Client: Which surface of the target does this antibody Fv cover? The target is a bacterial cupin type-2 domain-containing protein.

Target sequence: MTDSIYPDLIKNLPDADIPYKGVRGKILQGENHQVIFFDIDPIGEVPAHTHGEQWGIVIEGEMHLIIGGEKKILTKGDRYHIPKGVVHSAVFKTRFFAVDIFEDKDRYKPRKK

Starting Fv: VH: QVQLQESGPGLVKPSETLSLTCTVSGFKITEGYWHWVRQAPGKGLEWLGVIYGKEGTKYNTPFTSRLTISVDTSKNQFSLKLSSVTAADTAVYYCARLGMFSFDHWGQGTLVTVSS VL: EIVLTQSPDFQSVTPKEKVTITCRASQSIYDDLHWYQQKPDQSPKLLIKHASTLESGIPSRFSGSGSGTDFTLTINSLEAEDAATYYCQQTEGVISTFGQGTKLEIK

Predicted starting complex, target first:
């Protein structure tokens, strides 16, 4: 596994327990929100699902996102907003890094070591 | 395991409405993209349309005036209604799930014949 | 509107041979091209997704290549059970189009 682009400040955060193959994240836990620093393999896939509101920004790489029936190709600097309850799925064409904020404060649980 | 099963009448009279239902198990219907595809005898596959969420739909252009796809979340089912049918609508009808940008699960298909 | 044109429509093939089927899109579709196998009286089965990614459980003699407008499905060392009709498919978000199909028969 190649080195992450994240500095130690982020690398030392708790790991998220994410049920998607090839999808890793670090948790910055807020009182009413959860922020995830994603690090995703090119084979990483996120199947169609729904949850509370999510906003994100691409740090590096290429994601193909289907949101509400429309496909978006997202790269470095692009932002995306997934409203609550909207069906979405994603495929990652490169090693992919993004920062996302979730309305659901417990979107992911910390992984036990 | 996701499973899809088509059901409905196998014979429909011309000018009437063709009605089919797909029962989904192993996945919440409100969290996926659910498609209808048909295949006339000896012909290729033809995409009809999709439903997602509670009321999101998209239809193949030739069918926009005749096709309705709907969902019943309490039964975890989605349905197809095709009005004003002719012999040209005789086909095997498949339901399918869009997985990772491809159809990874299909029903077994059901033949619907449009005949007087 | 995107049109997918497959070639050939039909091919009679011999076991152990390499078989190549092509699919051409009327405009660029990146790698959003998928391949399906359909045997008589059966539902289509996904073989290859995103032009070149082999679906789990599919034999390694199947491979895909291409991007943009020109795509190829290859069967290296054909087996008898590979006699079927093959379809390419593109997805534009949730909207889909199929090619007309390529039928392979055993000599």
């Amino acid at each position: 596994m190649t080195d992450s682009i994240y500095p130690d400040l982020i690398k030392n955060l708790p790991d998220a327990d994410i049920p998607y193959k090839g999808v890793r994240g670090k948790i910055l836990q807020g009182e009413n929100h959860q922020v995830i620093f994603f690090d995703i393999d090119p084979i990483g896939e996120v199947p169609a699902h729904t949850h509370g509101e999510q906003w994100g920004i691409v740090i590096e790489g290429e994601m193909h996102l289907i949101i509400g029936g429309e496909k978006k190709i997202l790269t470095k600097g692009d932002r995306y907003h997934i409203p609550k309850g909207v069906v979405h799925s994603a495929v990652f064409k490169t090693r992919f890094f993004a920062v996302d904020i979730f309305e659901d404060k417990d979107r992911y649980k910390p992984r036990k070591k | 395991q996701v499973q899809l099963q088509e059901s409905g009448p196998g014979l429909v009279k011309p000018s009437e409405t063709l009605s089919l239902t797909c029962t989904v198990s192993g996945f919440k219907i409100t969290e996926g993209y659910w498609h209808w595809v048909r295949q006339a005898p000896g012909k290729g596959l033809e995409w009809l349309g999709v439903i997602y969420g509670k009321e999101g739909t998209k239809y193949n252009t030739p069918f926009t005036s005749r096709l309705t796809i709907s969902v019943d979340t309490s039964k975890n089912q989605f349905s197809l209604k095709l009005s004003s049918v002719t012999a040209a609508d005789t086909a095997v009808y498949y339901c399918a799930r869009l997985g990772m940008f491809s159809f990874d699960h299909w029903g077994q298909g059901t033949l619907v014949t449009v005949s007087s | 509107e995107i049109v997918l044109t497959q070639s050939p429509d039909f091919q009679s093939v011999t076991p152990k041979e390499k078989v190549t089927i092509t699919c051409r899109a009327s405009q660029s579709i990146y790698d959003d091209l998928h391949w399906y196998q359909q045997k008589p009286d059966q539902s289509p089965k996904l073989l290859i997704k995103h032009a070149s990614t082999l679906e789990s459980g599919i034999p390694s003699r199947f491979s895909g290549s291409g991007s943009g407008t020109d795509f190829t499905l290859t069967i290296n060392s054909l087996e008898a059970e590979d006699a079927a009709t093959y379809y390419c498919q593109q997805t534009e978000g949730v909207i889909s189009t199929f090619g007309q199909g390529t039928k392979l028969e055993i000599k």

Consultant: It covers a patch of strands and loops, with the target's hydrophobic Ile66, Val87 and Val91, a turn at Gly68 and Gly69, and the charged Glu45, Lys71 and Lys93. None of these binders has been made or assayed, so all structures and outcomes are predictions. Numbering is sequential along each chain, without an antibody scheme. Binder residues carry VH or VL, and unmarked residues are the target's.

Client: Each round builds on the best design so far, the baseline. What comes of VH G32S/M100T?

Consultant: It is a better predicted binder and becomes the baseline. VH Met100 lies against Glu45, Val46 and Pro47. The shorter threonine hydrogen-bonds to Glu45, touches Val91 and bonds through its backbone to Ser89. VH Tyr33 also gains bonds to the glycine turn, while VH position 32 stays peripheral. The threonine looks the likelier contributor, but the two mutations are not separated.

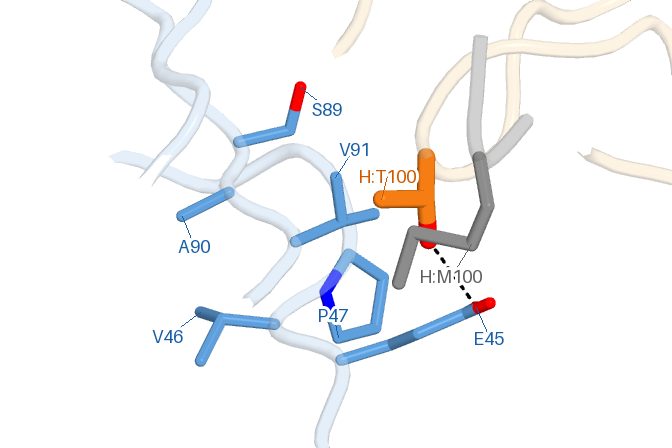
VH M100T near target Glu45, Pro47, Ser89 and Val91, with the old side chain gray, the new one orange and target residues blue. Only one of the repeated predictions is pictured each time, with dashes for its possible hydrogen bonds; the text goes by what most predictions agree on, which may be fewer bonds.

Client: What about VH T30Y/S32M/F101N?

Consultant: The calculation strongly disfavors it. VH Phe101 rests against His64, Ile66, Lys71, Ala90 and Val91, whereas asparagine only grazes Ile66 and Val91. VH Met32 picks up Ala48 and VH Tyr30 remains marginal. A short side chain probably leaves this largely nonpolar patch poorly covered.

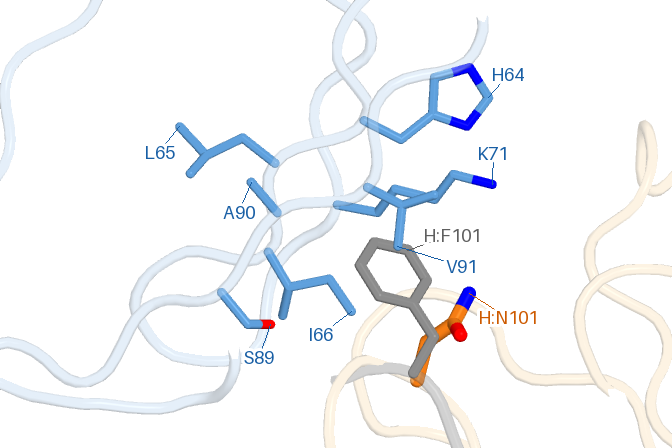
VH F101N with target His64, Ile66, Lys71 and Val91.

Client: And VH S32A/Y33G/G53A?

Consultant: That is a far poorer predicted binder. VH Tyr33 contacts Ala48, Ile66, Gly69 and Val87 and hydrogen-bonds to the backbones of Gly68, Gly69 and Val87. Glycine retains just a faint touch on Val87. Both alanines replace residues with little contact, so losing the tyrosine is the most plausible cause.

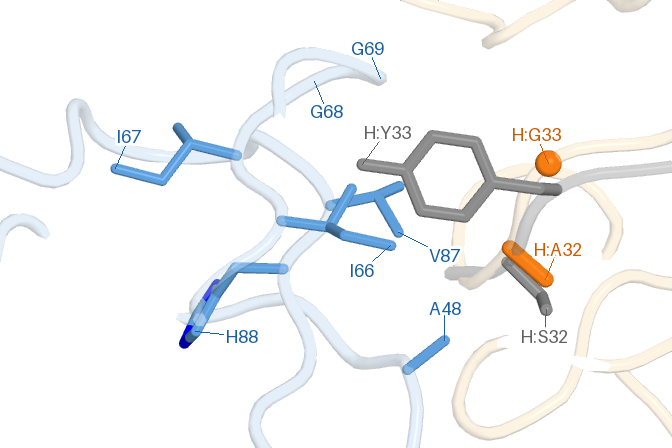
VH S32A/Y33G beside target Ala48, Gly68, Gly69 and Val87.

Client: How does VH Y33P/G53A fare?

Consultant: It is predicted to be highly deleterious. Proline has neither the reach nor the hydroxyl of tyrosine and merely brushes Ala48 and Val87. As in the previous round, VH Tyr52, VH Gly99 and VH Thr100 each lose a hydrogen bond. Both rounds include VH G53A, which gives up a slight contact with Val87 and may share the cost.

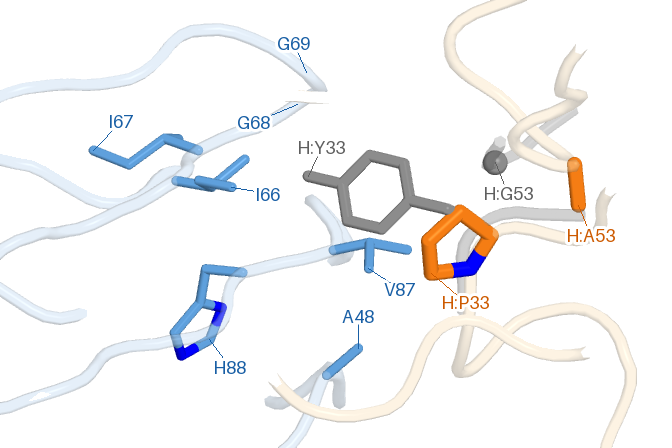
VH Y33P/G53A near target Ala48, Ile66, Gly68 and Val87.

Client: What happens with VH T30A and VL K49R/V94G?

Consultant: The variant is much less likely to bind, by the model. VL Arg49 preserves the salt bridge to Glu45, and VH position 30 hardly engages either way. VL Gly94 gives up the valine's packing on Gly69 and might loosen its loop, but the contacts do not fully explain so large a drop.

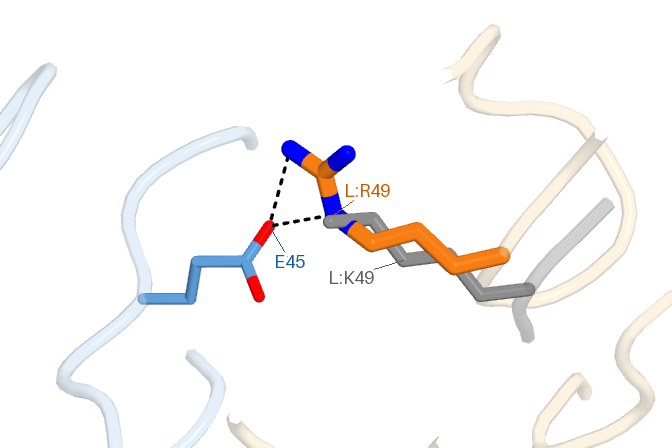
VL K49R with target Glu45.

Client: And VH E31Q/Y33H with VL H50K?

Consultant: The set is predicted to be neutral, so the baseline stays. VH Gln31 adds hydrogen bonds to Thr50. VH His33 keeps part of the tyrosine's role, bonding to the Gly68 backbone and touching Val87. VL Lys50 trades contact with Val91 for a place near the like charges of Lys71 and Lys93. Gains and losses may cancel.

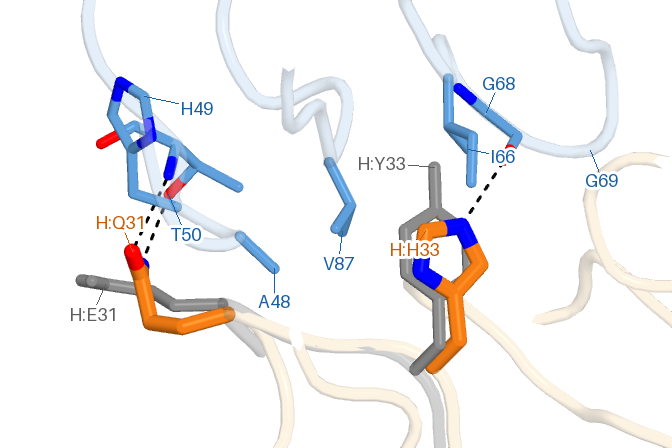
VH E31Q/Y33H with target His49, Thr50, Gly68 and Val87.

Client: What does VH E31R/S32A do?

Consultant: It is computed to be unfavorable. VH Arg31 keeps the backbone bond to His49 but loses the glutamate's packing against Thr50. VH Ala32 remains marginal, and the backbone bond between VH Gly99 and Ala48 disappears. This suggests a looser fit along that target loop.

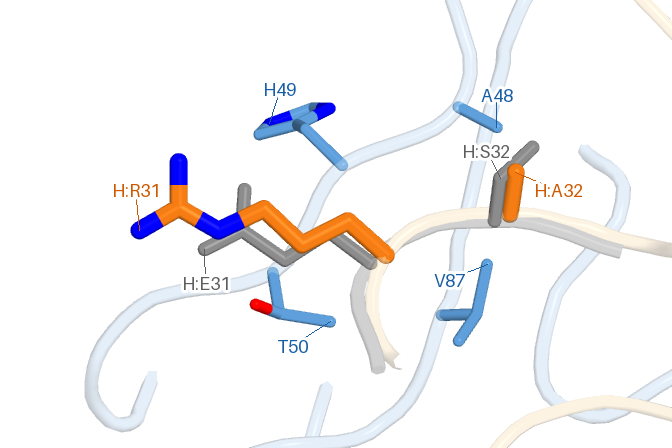
VH E31R/S32A beside target Ala48, His49 and Thr50.

Client: How about VH G53V/G99F?

Consultant: The pair is strongly disfavored by the calculation. VH Phe99 keeps the backbone bond to Ala48 and adds contact with Pro47, but VH Thr100 loses Ser89 and VH Phe101 loses Ala90. VH Val53 makes no lasting contact. Bulk in place of these glycines may distort the loops.

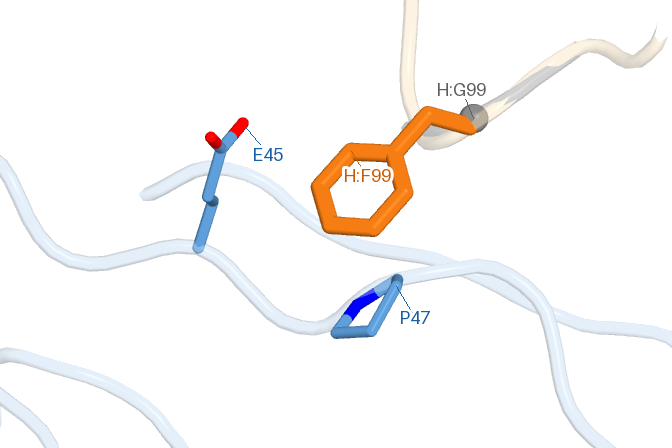
VH G99F with target Glu45 and Pro47.

Client: What of VH T100F with VL K49R?

Consultant: This is a poorer predicted binder. VH Phe100 lies against Glu45 and Pro47, much like the starting methionine, without the threonine's bonds to Glu45 and Ser89. VL Arg49 maintains its salt bridge. Bonds to Ala48, His49 and Gly68 also go, so the ring may be displacing nearby loops.

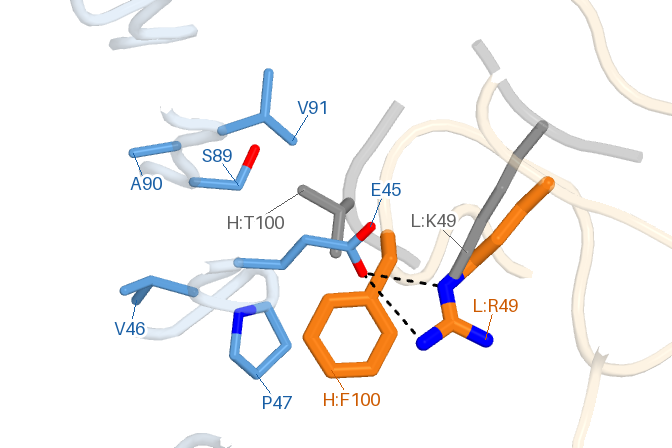
VH T100F and VL K49R near target Glu45, Pro47 and Ser89.

Client: And VH S32G/K58I/F101A?

Consultant: By the model, it is far less likely to bind. No reliable placement on the target emerges, so its new contacts are unknown. The mutations remove the ring of VH Phe101 along with VH Lys58, which touches Gly69 and pairs with Glu70. Either loss could matter, as could a more flexible VH position 32.

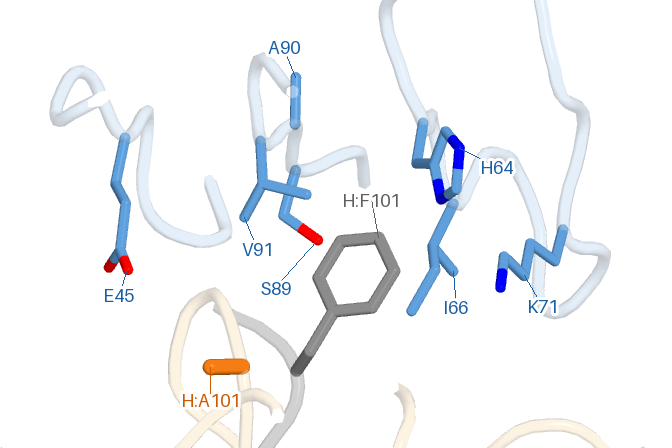
VH F101A, laid onto the baseline's pose, with target His64, Ile66 and Val91.

Client: What comes of VH T100F with VL D32E?

Consultant: It is computed to be very unfavorable. VH Phe100 touches Glu45, Val46, Ala90 and Val91 but again lacks the threonine's hydrogen bonds. VL Glu32 loses the aspartate's salt bridge to Lys71 despite having the same charge, which suggests that length matters there.

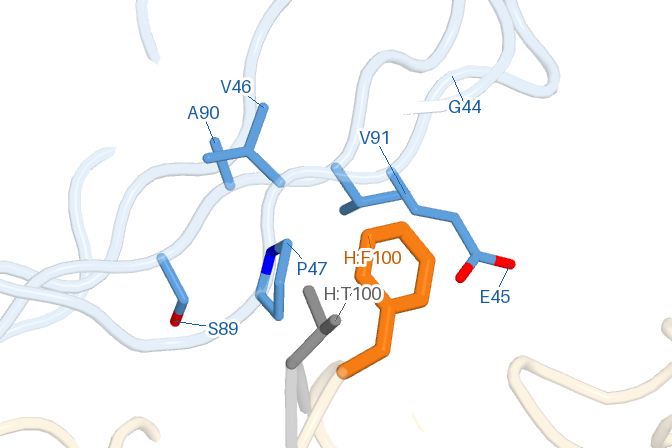
VH T100F among target Glu45, Val46, Ala90 and Val91.

Client: How does VH Y33L with VL D31E compare?

Consultant: It is predicted to be deleterious. Of the tyrosine's contacts, VH Leu33 retains only packing on Val87, and its side chain cannot hydrogen-bond. VL Glu31 still pairs with Lys93. I infer that hydrophobicity alone is not enough at VH position 33.

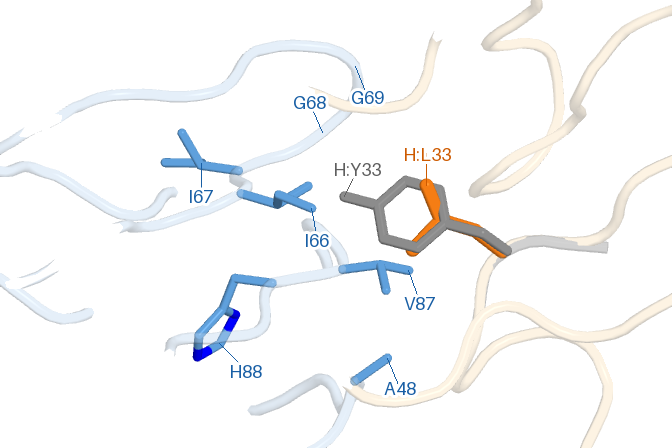
VH Y33L near target Ile66, Gly68, Gly69 and Val87.

Client: And VH T30L/T100V?

Consultant: The calculation rates it about level with the baseline, which is kept. VH Leu30 stays at the fringe. VH Val100 rests on Glu45 and Pro47 without the threonine's hydrogen bonds. Since the two are similar in shape, a compact branched side chain may matter more here than the hydroxyl.

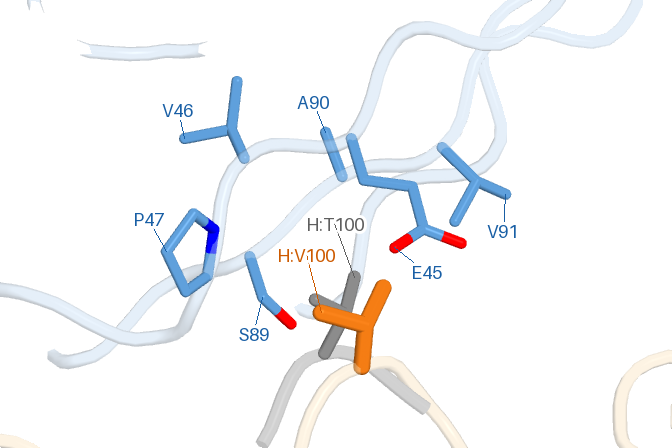
VH T100V with target Glu45, Pro47 and Ser89.

Client: What about VH E31Q/Y52W/F101R?

Consultant: It is favored by the calculation, and all three mutations enter the baseline. VH Gln31 adds a hydrogen bond to Thr50. VH Trp52 loses the tyrosine's bond to Gly68 but spreads across the glycine turn to Val87. VH Arg101 still lies against Ile66 and Val91 and bonds to Ser89 and the His64 backbone, so its length apparently supplies coverage that asparagine cannot. No single mutation can be given the credit.

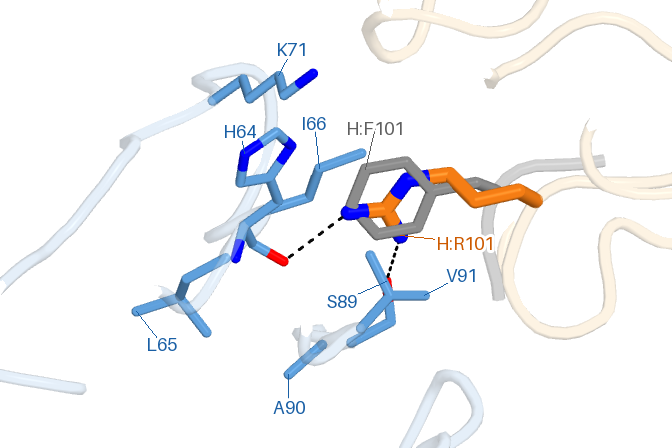
VH F101R beside target His64, Ile66, Ser89 and Val91.

Client: What does VL H50G/E92K do?

Consultant: It is predicted to be neutral and is not carried forward. VL Gly50 loses the histidine's bond to Glu45, and VL Lys92 loses the glutamate's salt bridge and backbone bond to Lys71. Meanwhile, VH Gly99 and VH Thr100 regain backbone bonds to Ala48 and Ser89. Either these compensate or the lost contacts contribute little.

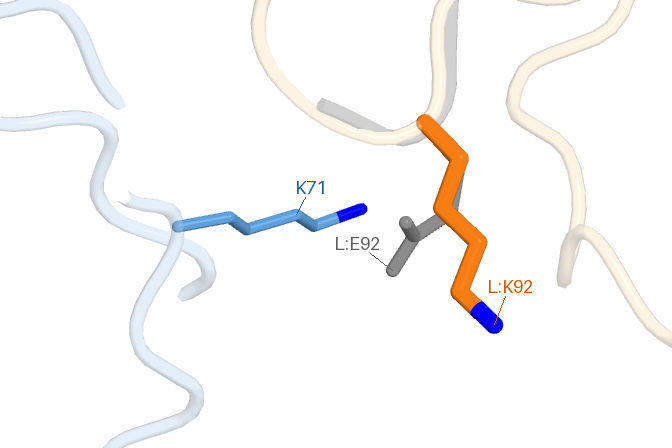
VL E92K with target Lys71.

Client: And VH Q31H/Y33F/K58T?

Consultant: That makes a much poorer predicted binder. VH His31 holds Thr50 but loses the backbone bond to His49. VH Phe33 still packs against the target but, lacking a hydroxyl, makes no bonds to Gly68 or Val87. VH Thr58 drops the lysine's hold on Gly69. The shared loss of bonds to target backbone is a likely explanation.

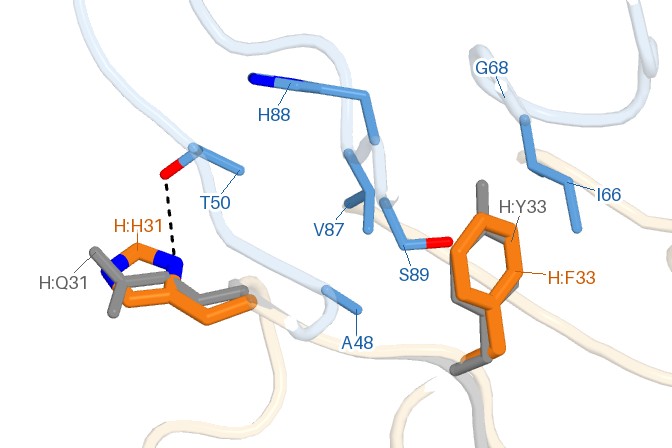
VH Q31H/Y33F near target Thr50, Gly68 and Val87.

Client: How does VH K28S/Q31E/S32G fare?

Consultant: It is computed to be strongly unfavorable. VH position 28 has no stable contact before or after. VH Glu31 bonds to the Thr50 backbone but loses the glutamine's other contacts with His49 and Thr50, and VH Tyr33 lets go of Gly68. VH position 32 scarcely meets the target, so any effect of glycine there is probably through loop shape.

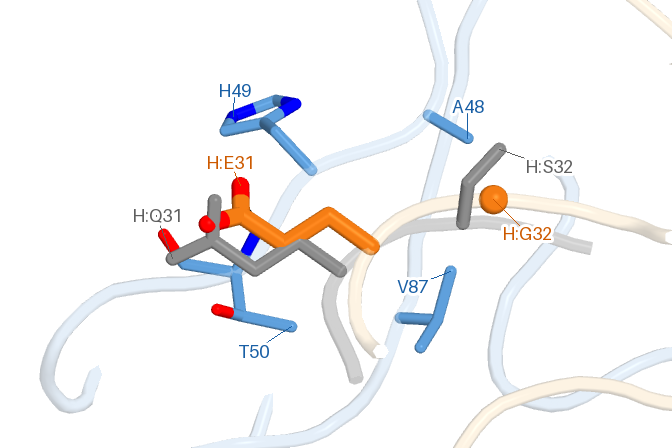
VH Q31E/S32G with target Ala48, His49, Thr50 and Val87.

Client: What happens with VH L98Q/R101F?

Consultant: The variant is more likely to bind, by the model, and becomes the baseline. VH Phe101 exchanges the arginine's hydrogen bonds for broad contact with His64, Ile66, Lys71, Ala90 and Val91. VH Gln98 skims Ala48 and Ile66, where leucine has no stable contact. VH Tyr33 regains Ile66 and VH Lys58 pairs with Glu70, though VL Glu92 releases Lys71. The ring may suit this patch better than arginine, but VH Gln98 could also help indirectly.

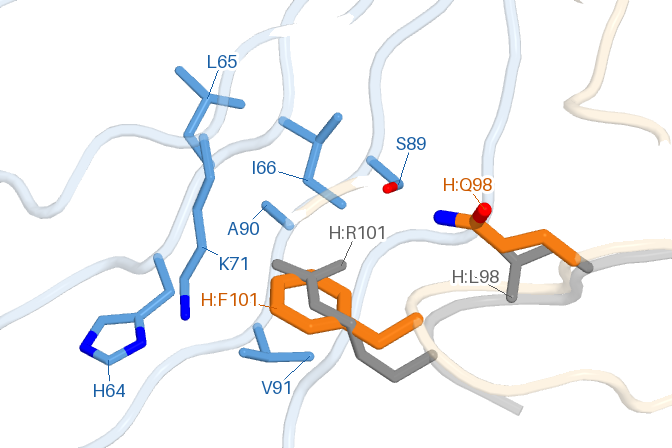
VH L98Q/R101F with target His64, Ile66, Lys71, Ala90 and Val91.

Client: Which design is best overall?

Consultant: This last baseline, a far better predicted binder than the start, with a confidently modelled interface. Its net mutations are VH E31Q/G32S/Y52W/L98Q/M100T.

Final Fv: VH: QVQLQESGPGLVKPSETLSLTCTVSGFKITQSYWHWVRQAPGKGLEWLGVIWGKEGTKYNTPFTSRLTISVDTSKNQFSLKLSSVTAADTAVYYCARQGTFSFDHWGQGTLVTVSS VL: EIVLTQSPDFQSVTPKEKVTITCRASQSIYDDLHWYQQKPDQSPKLLIKHASTLESGIPSRFSGSGSGTDFTLTINSLEAEDAATYYCQQTEGVISTFGQGTKLEIK

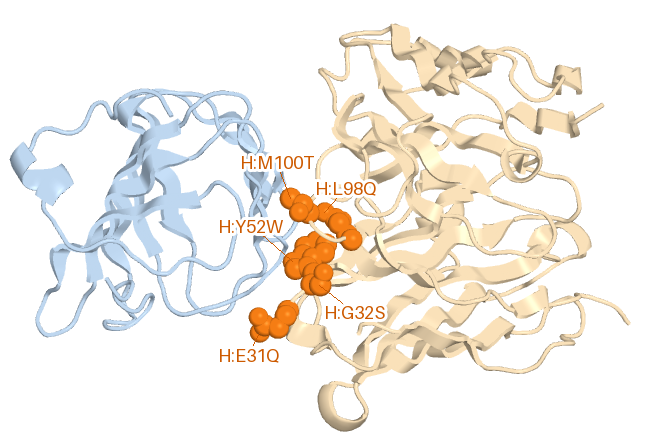
The whole final complex, with the target pale blue, the binder pale orange and side chains that differ from the start as orange spheres.

Client: So what does this target want from a binder?

Consultant: The predictions favor two aromatic anchors. VH Phe101 covers the patch around Ile66 and Val91, where a long arginine is also tolerated. VH Tyr33 combines packing with hydrogen bonds to exposed target backbone, a role histidine partly fills.

Around them, the favored design has a compact VH Thr100 by Glu45, VH Gln31 bonding to His49 and Thr50 with VH Ser32 alongside, the broad ring of VH Trp52 over the glycine turn, and VH Lys58 reaching Gly69 and Glu70. VL Asp31, VL Asp32 and VL Lys49 complement the charges of Lys93, Lys71 and Glu45 respectively, while VL Tyr30 rests on Ile73 and VL Val94 on Gly69.

Because the mutations come in groups, each preference is an inference. With that caution, the predictions argue against short side chains at VH position 101, side chains unable to hydrogen-bond at VH position 33, bulky rings at VH positions 99 and 100, and replacing VH Gly53 or VH Lys58.